Side-chain swaps in an antibody Fv against a Haloarculaceae Rpo operon protein

The target is the Rpo operon protein from Haloarculaceae: MEYEAVLDFAYDDSDSAALIEGSVAQEIAEIEGDRTRARLDRDGDTLSITIAAADPVALRAGMTTWTTLVEVAERAGGV

The starting Fv, numbered sequentially along each chain, is: VH: QVQLVQSGAEVKKPGASVKVSCKAFGYLFLVAPIHWVRQAPGQGLEWVGWIHPIDGDTNYAQKFQGRVTMTRDTSISTAYMELSRLRSDDTAVYYCARQQLFVEALGIWGQGTMVTVSS VL: DIQMTQSPSSVSASVGDRVTIACRASESIEKYLNWYQQRPGKAPQLLIYAASSLESGVPSRFSGSGSGTDFTLTINSLQPEDFATYYCQQSYDTSWTFGGGTKLEIK

Predicted starting complex, target first:
């Protein structure tokens, strides 16, 4: 896939980052689309989502969707 | 079963306001924008705008700016569109539709709400 | 706003025919173009997104092509259920716009 973006999410501590990582990983497994791929990485207090897409249309949609899904996870987890 | 269920038909006089509801079932309401699209009798589709339920952010077509207000109530998974200062050419079926995840397109549509504006 | 012009406005065809519907944008929208089908009295249904990607459950006789300003919806081997109105719609701009529609009628 020729197009890529990285979304970074910073938290107060590593326990919060890990909570969000677990929730988002479950969402990737259940709802990931065919035209994008998402890879999740955590370095301490920072969660990173690398989105790979076949074209700019899919990349723009993927960035918006993953930003929203992270926000949903934050609300559910009290972060 | 993912679906959007809209409120019933409305008959209004010119100058009044109408508020149409759109209740979401079968998915997490916060994840995607709800769009509103209208269709006058015998005419094509016309985009009115969207609301994102997570933060209430909106984007309206310029034609409706100043007359349309979109809101949502996350506790009952419901989006609303209110159109004020109605005139006869606002007579139309008003649809809500959910934007697809990972796709900038409208894959889930409500059944439509007929709004009739007559003097 | 980006204007979307469909042609023809209506077309008559027989079951089994191949039909092509055109959509033109007033400026480049890259591949941010969707196609919808609307049967009489029903809500629209998404057929094609991102110019050429079929929505889940859409029969393979439907195909989309194009990029930039000129787009085409093709229906191969028309079926009775395909007689409907078809709309293109751009999502490139923050203000979305639909084409005027193409009514496909039985000959």
């Amino acid at each position: 896939m020729e197009y890529e973006a990285v979304l970074d999410f910073a938290y107060d501590d590593s326990d919060s980052a890990a909570l969000i990582e677990g929730s988002v990983a479950q969402e990737i497994a259940e709802i990931e689309g065919d035209r994008t791929r998402a890879r999740l990485d955590r370095d301490g207090d920072t969660l990173s989502i690398t989105i790979a897409a076949a074209d700019p249309v899919a990349l723009r949609a993927g960035m918006t969707t993953w930003t929203t899904l992270v926000e949903v996870a934050e609300r559910a987890g009290g972060v | 079963q993912v679906q959007l269920v809209q409120s019933g038909a409305e008959v209004k006089k010119p100058g009044a306001s109408v508020k149409v509801s759109c209740k979401a079932f079968g998915y997490l309401f916060l994840v995607a924008p709800i769009h509103w699209v209208r269709q006058a009798p015998g005419q094509g589709l016309e985009w009115v705008g969207w609301i994102h339920p997570i933060d209430g952010d909106t984007n309206y077509a310029q034609k409706f700016q100043g007359r349309v207000t979109m809101t949502r109530d996350t506790s009952i998974s419901t989006a609303y569109m209110e159109l004020s200062r109605l005139r006869s050419d606002d007579t139309a079926v008003y649809y809500c539709a959910r934007q697809q995840l990972f796709v900038e397109a409208l894959g889930i549509w409500g059944q439509g709400t007929m709004v009739t504006v007559s003097s | 706003d980006i204007q979307m012009t469909q042609s023809p406005s209506s077309v008559s065809a027989s079951v089994g025919d191949r039909v092509t519907i055109a959509c033109r944008a007033s400026e480049s929208i890259e591949k941010y173009l969707n196609w919808y089908q609307q049967r009489p009295g029903k809500a629209p249904q998404l057929l094609i997104y991102a110019a050429s990607s079929l929505e889940s459950g859409v029969p393979s006789r439907f195909s989309g092509s194009g990029s930039g300003t000129d787009f085409t919806l093709t229906i191969n081997s028309l079926q009775p259920e395909d007689f409907a109105t078809y709309y293109c719609q751009q999502s490139y701009d923050t203000s979305w716009t639909f084409g005027g529609g193409t009514k496909l009628e039985i000959k």

All structures and binding effects described here are computational predictions, and none comes from an experimental measurement.

In round 1, incorporating light S91T in CDR-L3 is predicted to boost affinity. Ser91 and Thr91 both hydrogen bond to target Arg60 through the backbone, so the contacts do not explain the benefit of the added methyl group. The swap is carried forward in the running best.

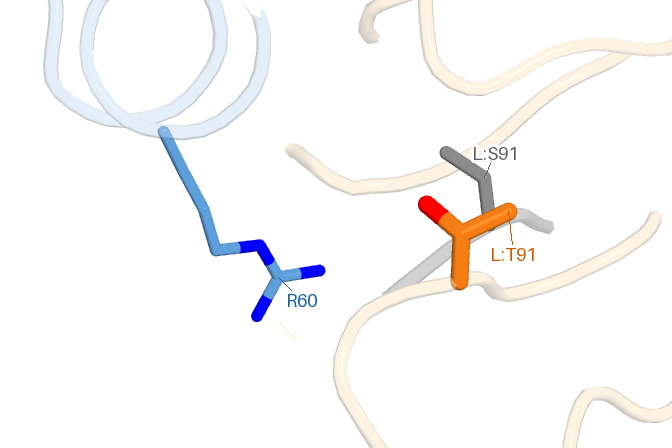
Light S91T is shown near target Arg60, with the old side chain in gray, the new one in orange and the target in blue. The close-ups each come from a single predicted structure, whose polar contacts are dashed; only those that persist from model to model count as bonds in the text.

Round 2 pairs heavy F102G and V103I in CDR-H3, and is likely a large setback. Heavy Phe102 rests against target Ile31, Thr65 and Trp66, with a backbone hydrogen bond to Thr65, while heavy Val103 only grazes target Ala61. The variant cannot be placed reliably on the target. Loss of the aromatic ring is a plausible cause, although the swaps are not separated.

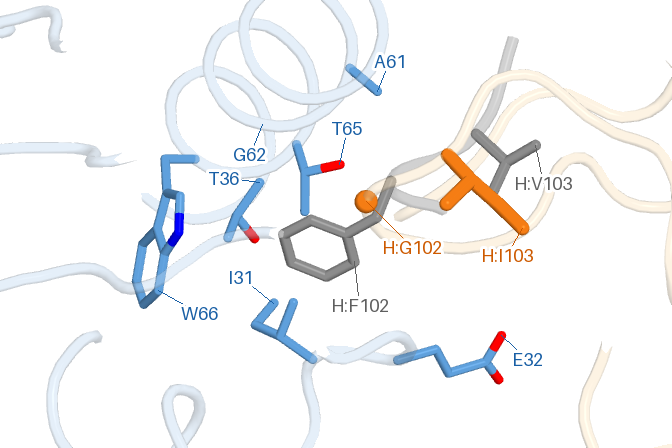
Heavy F102G and V103I are shown with target Ile31, Ala61, Thr65 and Trp66.

With light Y32L in CDR-L1, the round 3 binder is predicted to hold the target far more loosely. Light Tyr32 lies against target Val57 and Arg60 and hydrogen bonds to the backbone of target Pro56. The leucine variant has no dependable binding mode, suggesting that a branched aliphatic group cannot stand in for the flat ring.

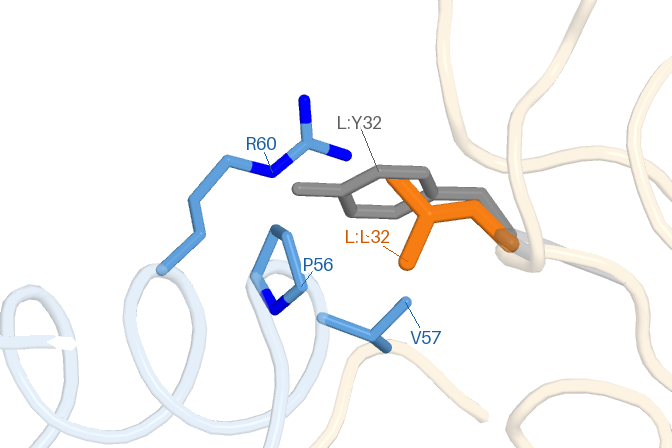
Light Y32L is overlaid on the earlier design's pose beside target Pro56, Val57 and Arg60.

In round 4, incorporating heavy I54V in CDR-H2 and light S53N in CDR-L2 is expected to raise affinity greatly. Heavy Val54 retains the contacts of isoleucine with target Glu71 and Val72 and the backbone hydrogen bond to target Arg75, but no longer presses against that arginine. Light residue 53 skims target Arg35 both before and after. The smaller valine may fit the helix more comfortably, but neither swap can be credited alone. Both join the running best.

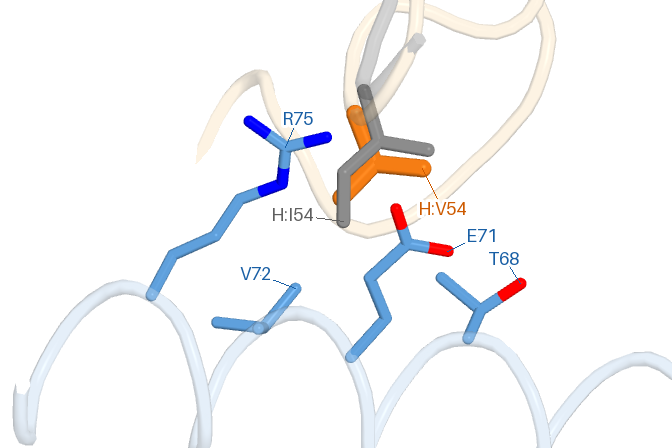
Heavy I54V is shown with target Thr68, Glu71, Val72 and Arg75.

Heavy D55S in CDR-H2, in round 5, is likely a setback. Heavy Asp55 sits near the similarly charged target Glu71, which serine contacts only faintly. Removing that repulsion would ordinarily help, but heavy framework Arg72 now lies near target Arg75, and this new pairing of like charges may offset the relief.

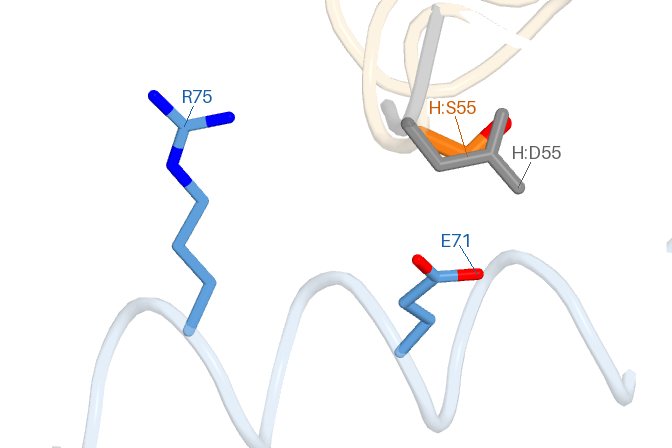
Heavy D55S is shown with target Glu71 and Arg75.

With heavy L28I in CDR-H1 and heavy F102R, modelled binding in round 6 is far looser. Heavy Leu28 has only marginal contact with target Val72, whereas heavy Phe102 nestles among target Ile31, Gly62, Thr65 and Trp66. No reliable complex emerges. A charged arginine probably suits this largely nonpolar site poorly, though L28I may contribute.

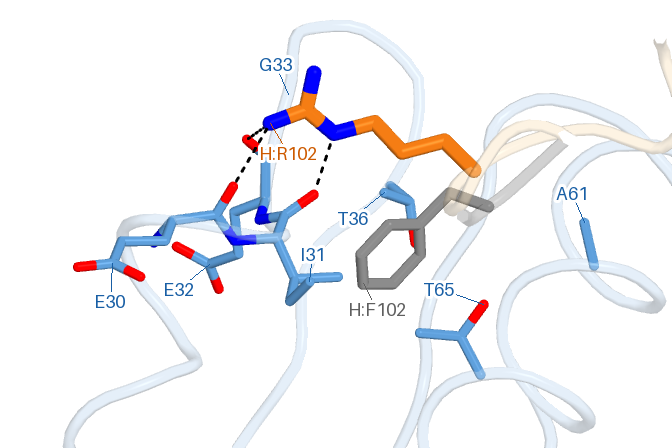
Heavy F102R is shown with target Glu30 through Gly33, Thr36, Ala61 and Thr65.

In round 7, incorporating heavy Q99R in CDR-H3 and light Y32F is predicted to reduce affinity. Heavy Gln99 has no persistent target contact, while arginine hydrogen bonds to target Thr64 and Thr65. The backbone bond to Thr65 shifts from heavy Phe102 to Leu101, and heavy Leu30 and Val54 gain contacts with target Val72 and Thr68, respectively. Light Phe32 stays against target Val57 and Arg60 but loses the bond to target Pro56. The added contacts may come at the cost of a disturbed CDR-H3.

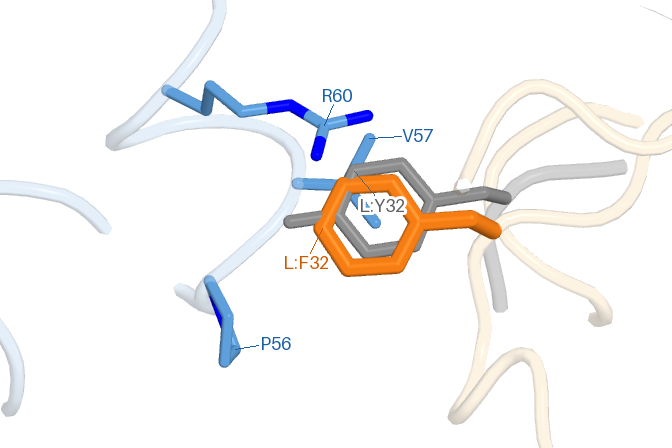
Light Y32F is shown with target Pro56, Val57 and Arg60.

Heavy Q99R alone, in round 8, is likely a major setback. Although the glutamine makes no lasting contact, its replacement leaves the binder without a trustworthy placement. Arginine is therefore unfavorable without Y32F, perhaps because its bulk and charge alter how the loop sits.

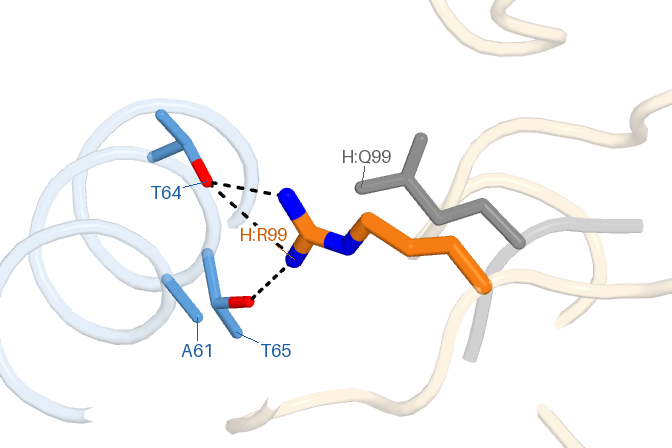
Heavy Q99R is shown with target Ala61, Thr64 and Thr65.

With heavy L101G in CDR-H3, the round 9 binder is expected to bind much more weakly. Heavy Leu101 leans on target Thr65, and the glycine variant has no well-defined pose. Glycine removes that side chain and adds backbone flexibility, either of which could unsettle the neighboring heavy Phe102.

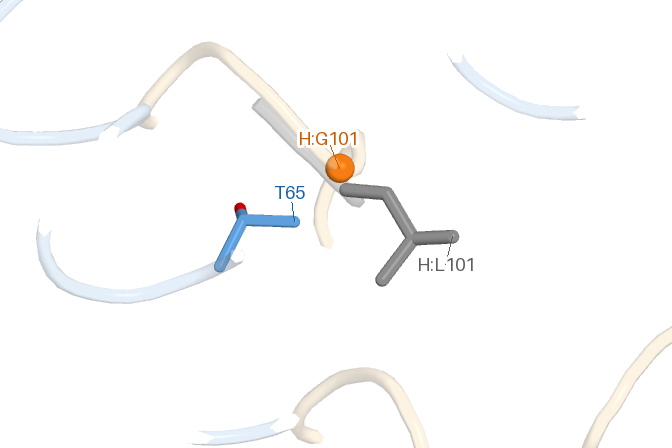
Heavy L101G is shown with target Thr65.

In round 10, incorporating heavy D55S and F102N sharply reduces predicted affinity. The swaps remove the charge near target Glu71 and the ring against target Ile31, Gly62, Thr65 and Trp66, and the resulting pose is uncertain. Since D55S alone costs less, the small, polar asparagine probably adds to the loss.

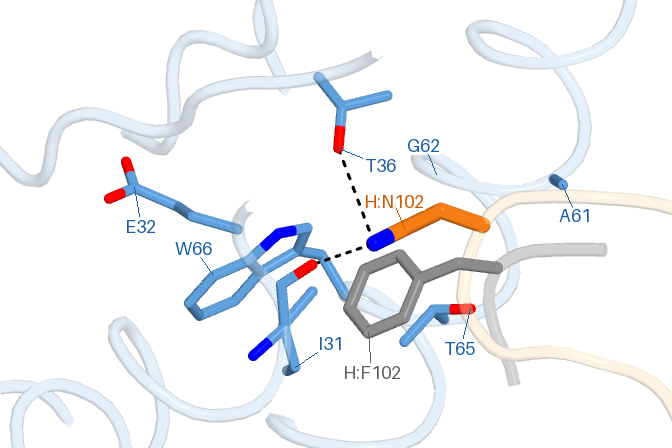
Heavy F102N is shown with target Ile31, Gly62, Thr65 and Trp66.

Light Y32I, in round 11, is likely a large step backward. Where tyrosine engages target Pro56, Val57 and Arg60, isoleucine yields no convincing bound arrangement. Together with the leucine result, this suggests that hydrophobicity alone is insufficient here.

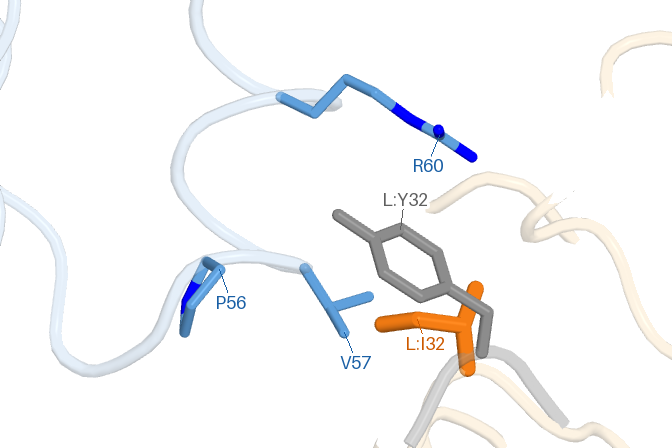
Light Y32I is overlaid on the earlier design's pose beside target Pro56, Val57 and Arg60.

With heavy Q100G and F102N in CDR-H3, computed binding in round 12 is far looser. Heavy residue 100 makes no consistent target contact in either form. Heavy Asn102 keeps the contact and backbone bond with target Thr65 and hydrogen bonds to the backbone of target Ile31, while heavy Leu30 reaches target Val72. The ring's packing against target Ile31, Gly62 and Trp66 is gone, however. A polar bond seems a poor exchange for it, although the glycine may also loosen the loop.

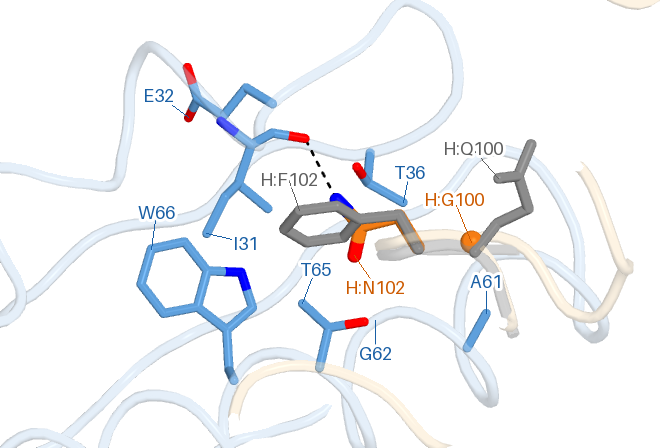
Heavy Q100G and F102N are shown with target Ile31, Gly62, Thr65 and Trp66.

In round 13, incorporating light Y32F together with light Y92E in CDR-L3 is predicted to leave affinity about the same. Light Phe32 gives up the bond to target Pro56 but still covers target Val57 and Arg60. Light residue 92 bonds to that arginine through its backbone in both forms, which may explain its tolerance of a very different side chain. Neither swap is retained.

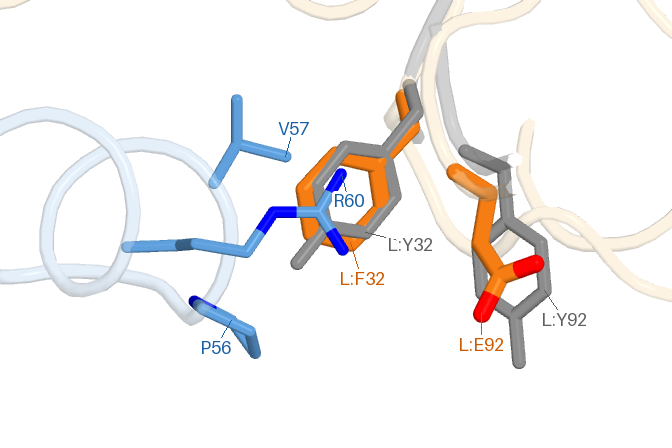
Light Y32F and Y92E are shown with target Pro56, Val57 and Arg60.

Round 14 combines heavy V31I in CDR-H1 with heavy D55S, and is likely a severe setback. Heavy Val31 fits against target Leu69, whereas isoleucine only brushes target Thr68, Leu69 and Val72. The charge near target Glu71 again disappears as heavy Arg72 approaches target Arg75. The loss exceeds that of D55S alone, suggesting that the larger isoleucine seats poorly on the helix.

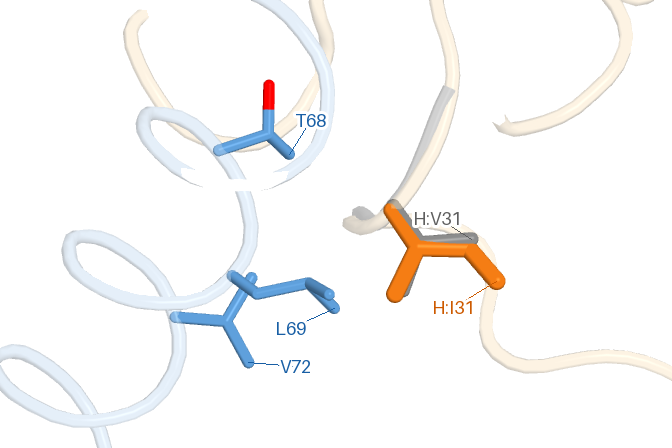
Heavy V31I is shown with target Thr68, Leu69 and Val72.

With heavy H52K and D55S in CDR-H2, the round 15 binder is predicted to hold the target more tightly. Heavy His52 touches and hydrogen bonds to target Thr68, while lysine finds no stable partner. Heavy Ser55 grazes target Glu71, heavy Leu30 gains contact with target Val72, and heavy Arg72 again nears target Arg75. Because D55S alone is unfavorable on the same background, H52K appears to make the difference, at least alongside serine, though the contacts do not clearly show why. Both swaps enter the running best.

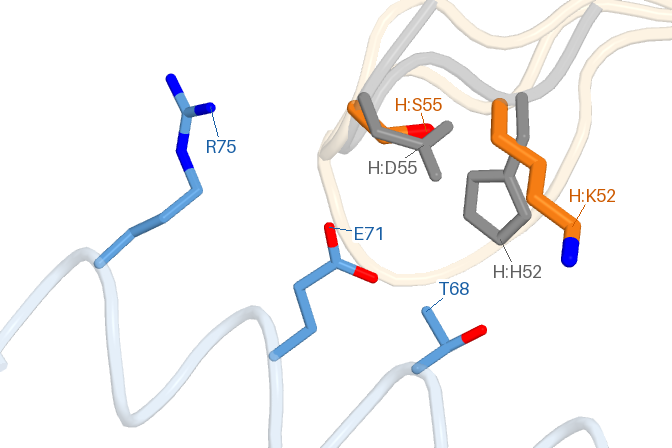
Heavy H52K and D55S are shown with target Thr68, Glu71 and Arg75.

In round 16, incorporating heavy Q99R on this background is expected to lower affinity greatly. Unlike glutamine, arginine again bonds to target Thr64 and Thr65. Heavy Leu101 trades its packing against Thr65 for a backbone hydrogen bond, and heavy Phe102 loses the contacts with target Glu32 and Gly33 that it has in the running best. The new bonds apparently fail to repay the lost packing.

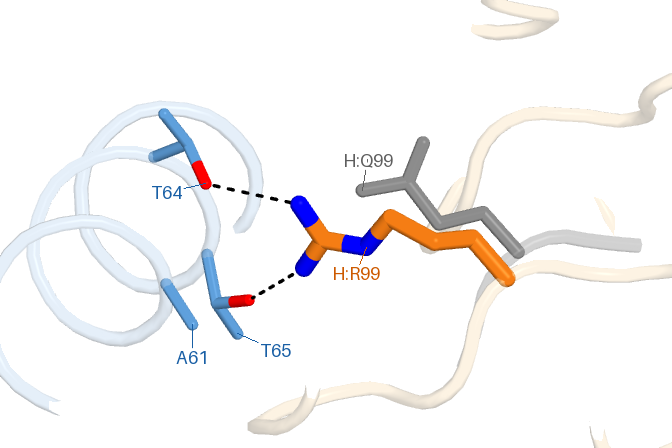
Heavy Q99R is shown beside target Ala61, Thr64 and Thr65.

Heavy V54K with heavy F102Y, in round 17, is likely a large setback. Heavy Val54 sits against target Glu71 and Val72, and heavy Phe102 bridges the target's Ile31 to Gly33 loop and the helix bearing Trp66. The variant cannot be positioned with confidence. Either the long lysine or the added hydroxyl could be hard to accommodate, and their effects are not separated.

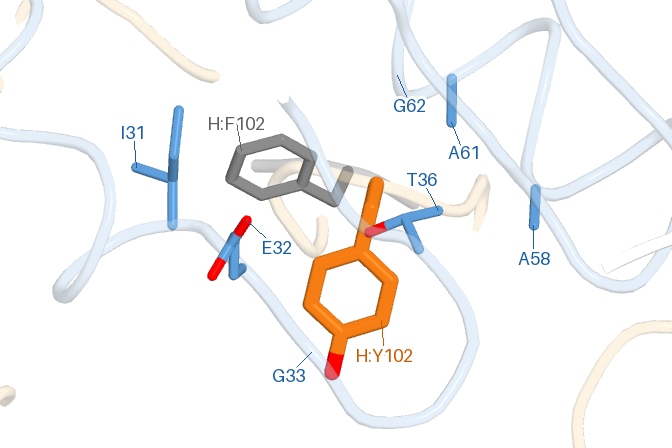
Heavy F102Y is shown with target Ile31, Glu32, Gly33, Ala58 and Gly62.

With light Y32F alone, the round 18 binder is predicted to bind much like the running best. Light Tyr32 has no bond to target Pro56 on this background, and both rings lie against target Val57 and Arg60. Heavy Phe102 loses contact with target Glu32 at no evident cost. The hydroxyl appears dispensable, but the swap is not adopted.

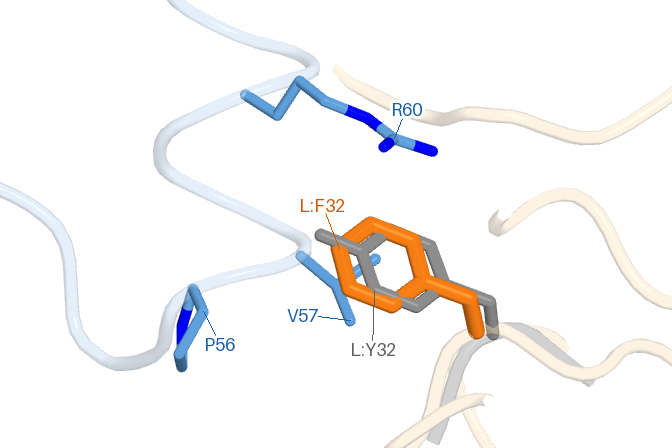
Light Y32F is shown beside target Pro56, Val57 and Arg60.

The best design overall comes from round 15 and carries heavy H52K, I54V and D55S with light S53N and S91T. Its interface is modelled with confidence, and it is predicted to bind far better than the starting Fv.

Its sequence is: VH: QVQLVQSGAEVKKPGASVKVSCKAFGYLFLVAPIHWVRQAPGQGLEWVGWIKPVSGDTNYAQKFQGRVTMTRDTSISTAYMELSRLRSDDTAVYYCARQQLFVEALGIWGQGTMVTVSS VL: DIQMTQSPSSVSASVGDRVTIACRASESIEKYLNWYQQRPGKAPQLLIYAASNLESGVPSRFSGSGSGTDFTLTINSLQPEDFATYYCQQTYDTSWTFGGGTKLEIK

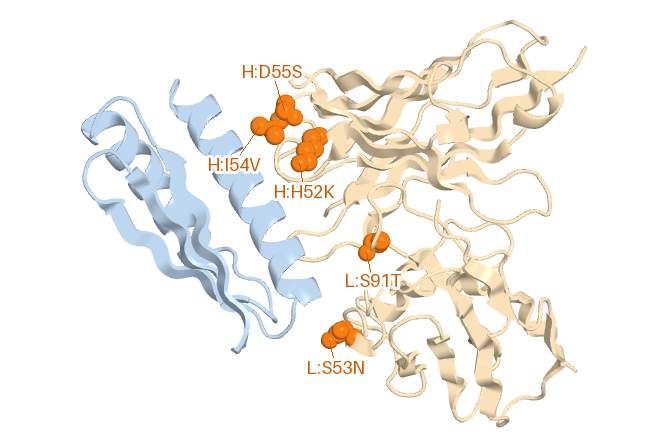
The whole final complex is shown with the target in pale blue, the binder in pale orange and the side chains that differ from the start as orange spheres.

The predictions favor an interface built around two aromatic rings. Heavy position 102 is best left as phenylalanine, between the target's Ile31 loop and its helical Gly62, Thr65 and Trp66, with heavy Leu101 alongside. Light position 32 accepts tyrosine or phenylalanine against target Val57 and Arg60. That arginine is also held by a salt bridge from heavy Glu104 and by the backbones of light residues 91 and 92, with threonine preferred to serine at 91. Along target Leu69 to Arg75, compact valines at heavy 31 and 54 are favored, the latter tested only together with light Asn53. Heavy Ser55 is favored when paired with heavy Lys52.

The predictions argue against leucine or isoleucine at light 32, glycine at heavy 101, arginine at heavy 99 and D55S on its own in the heavy chain. Every variant that replaces heavy Phe102 also fares far worse, although each carries a second swap. On this target, preserving close packing around CDR-H3 appears to matter more than adding hydrogen bonds.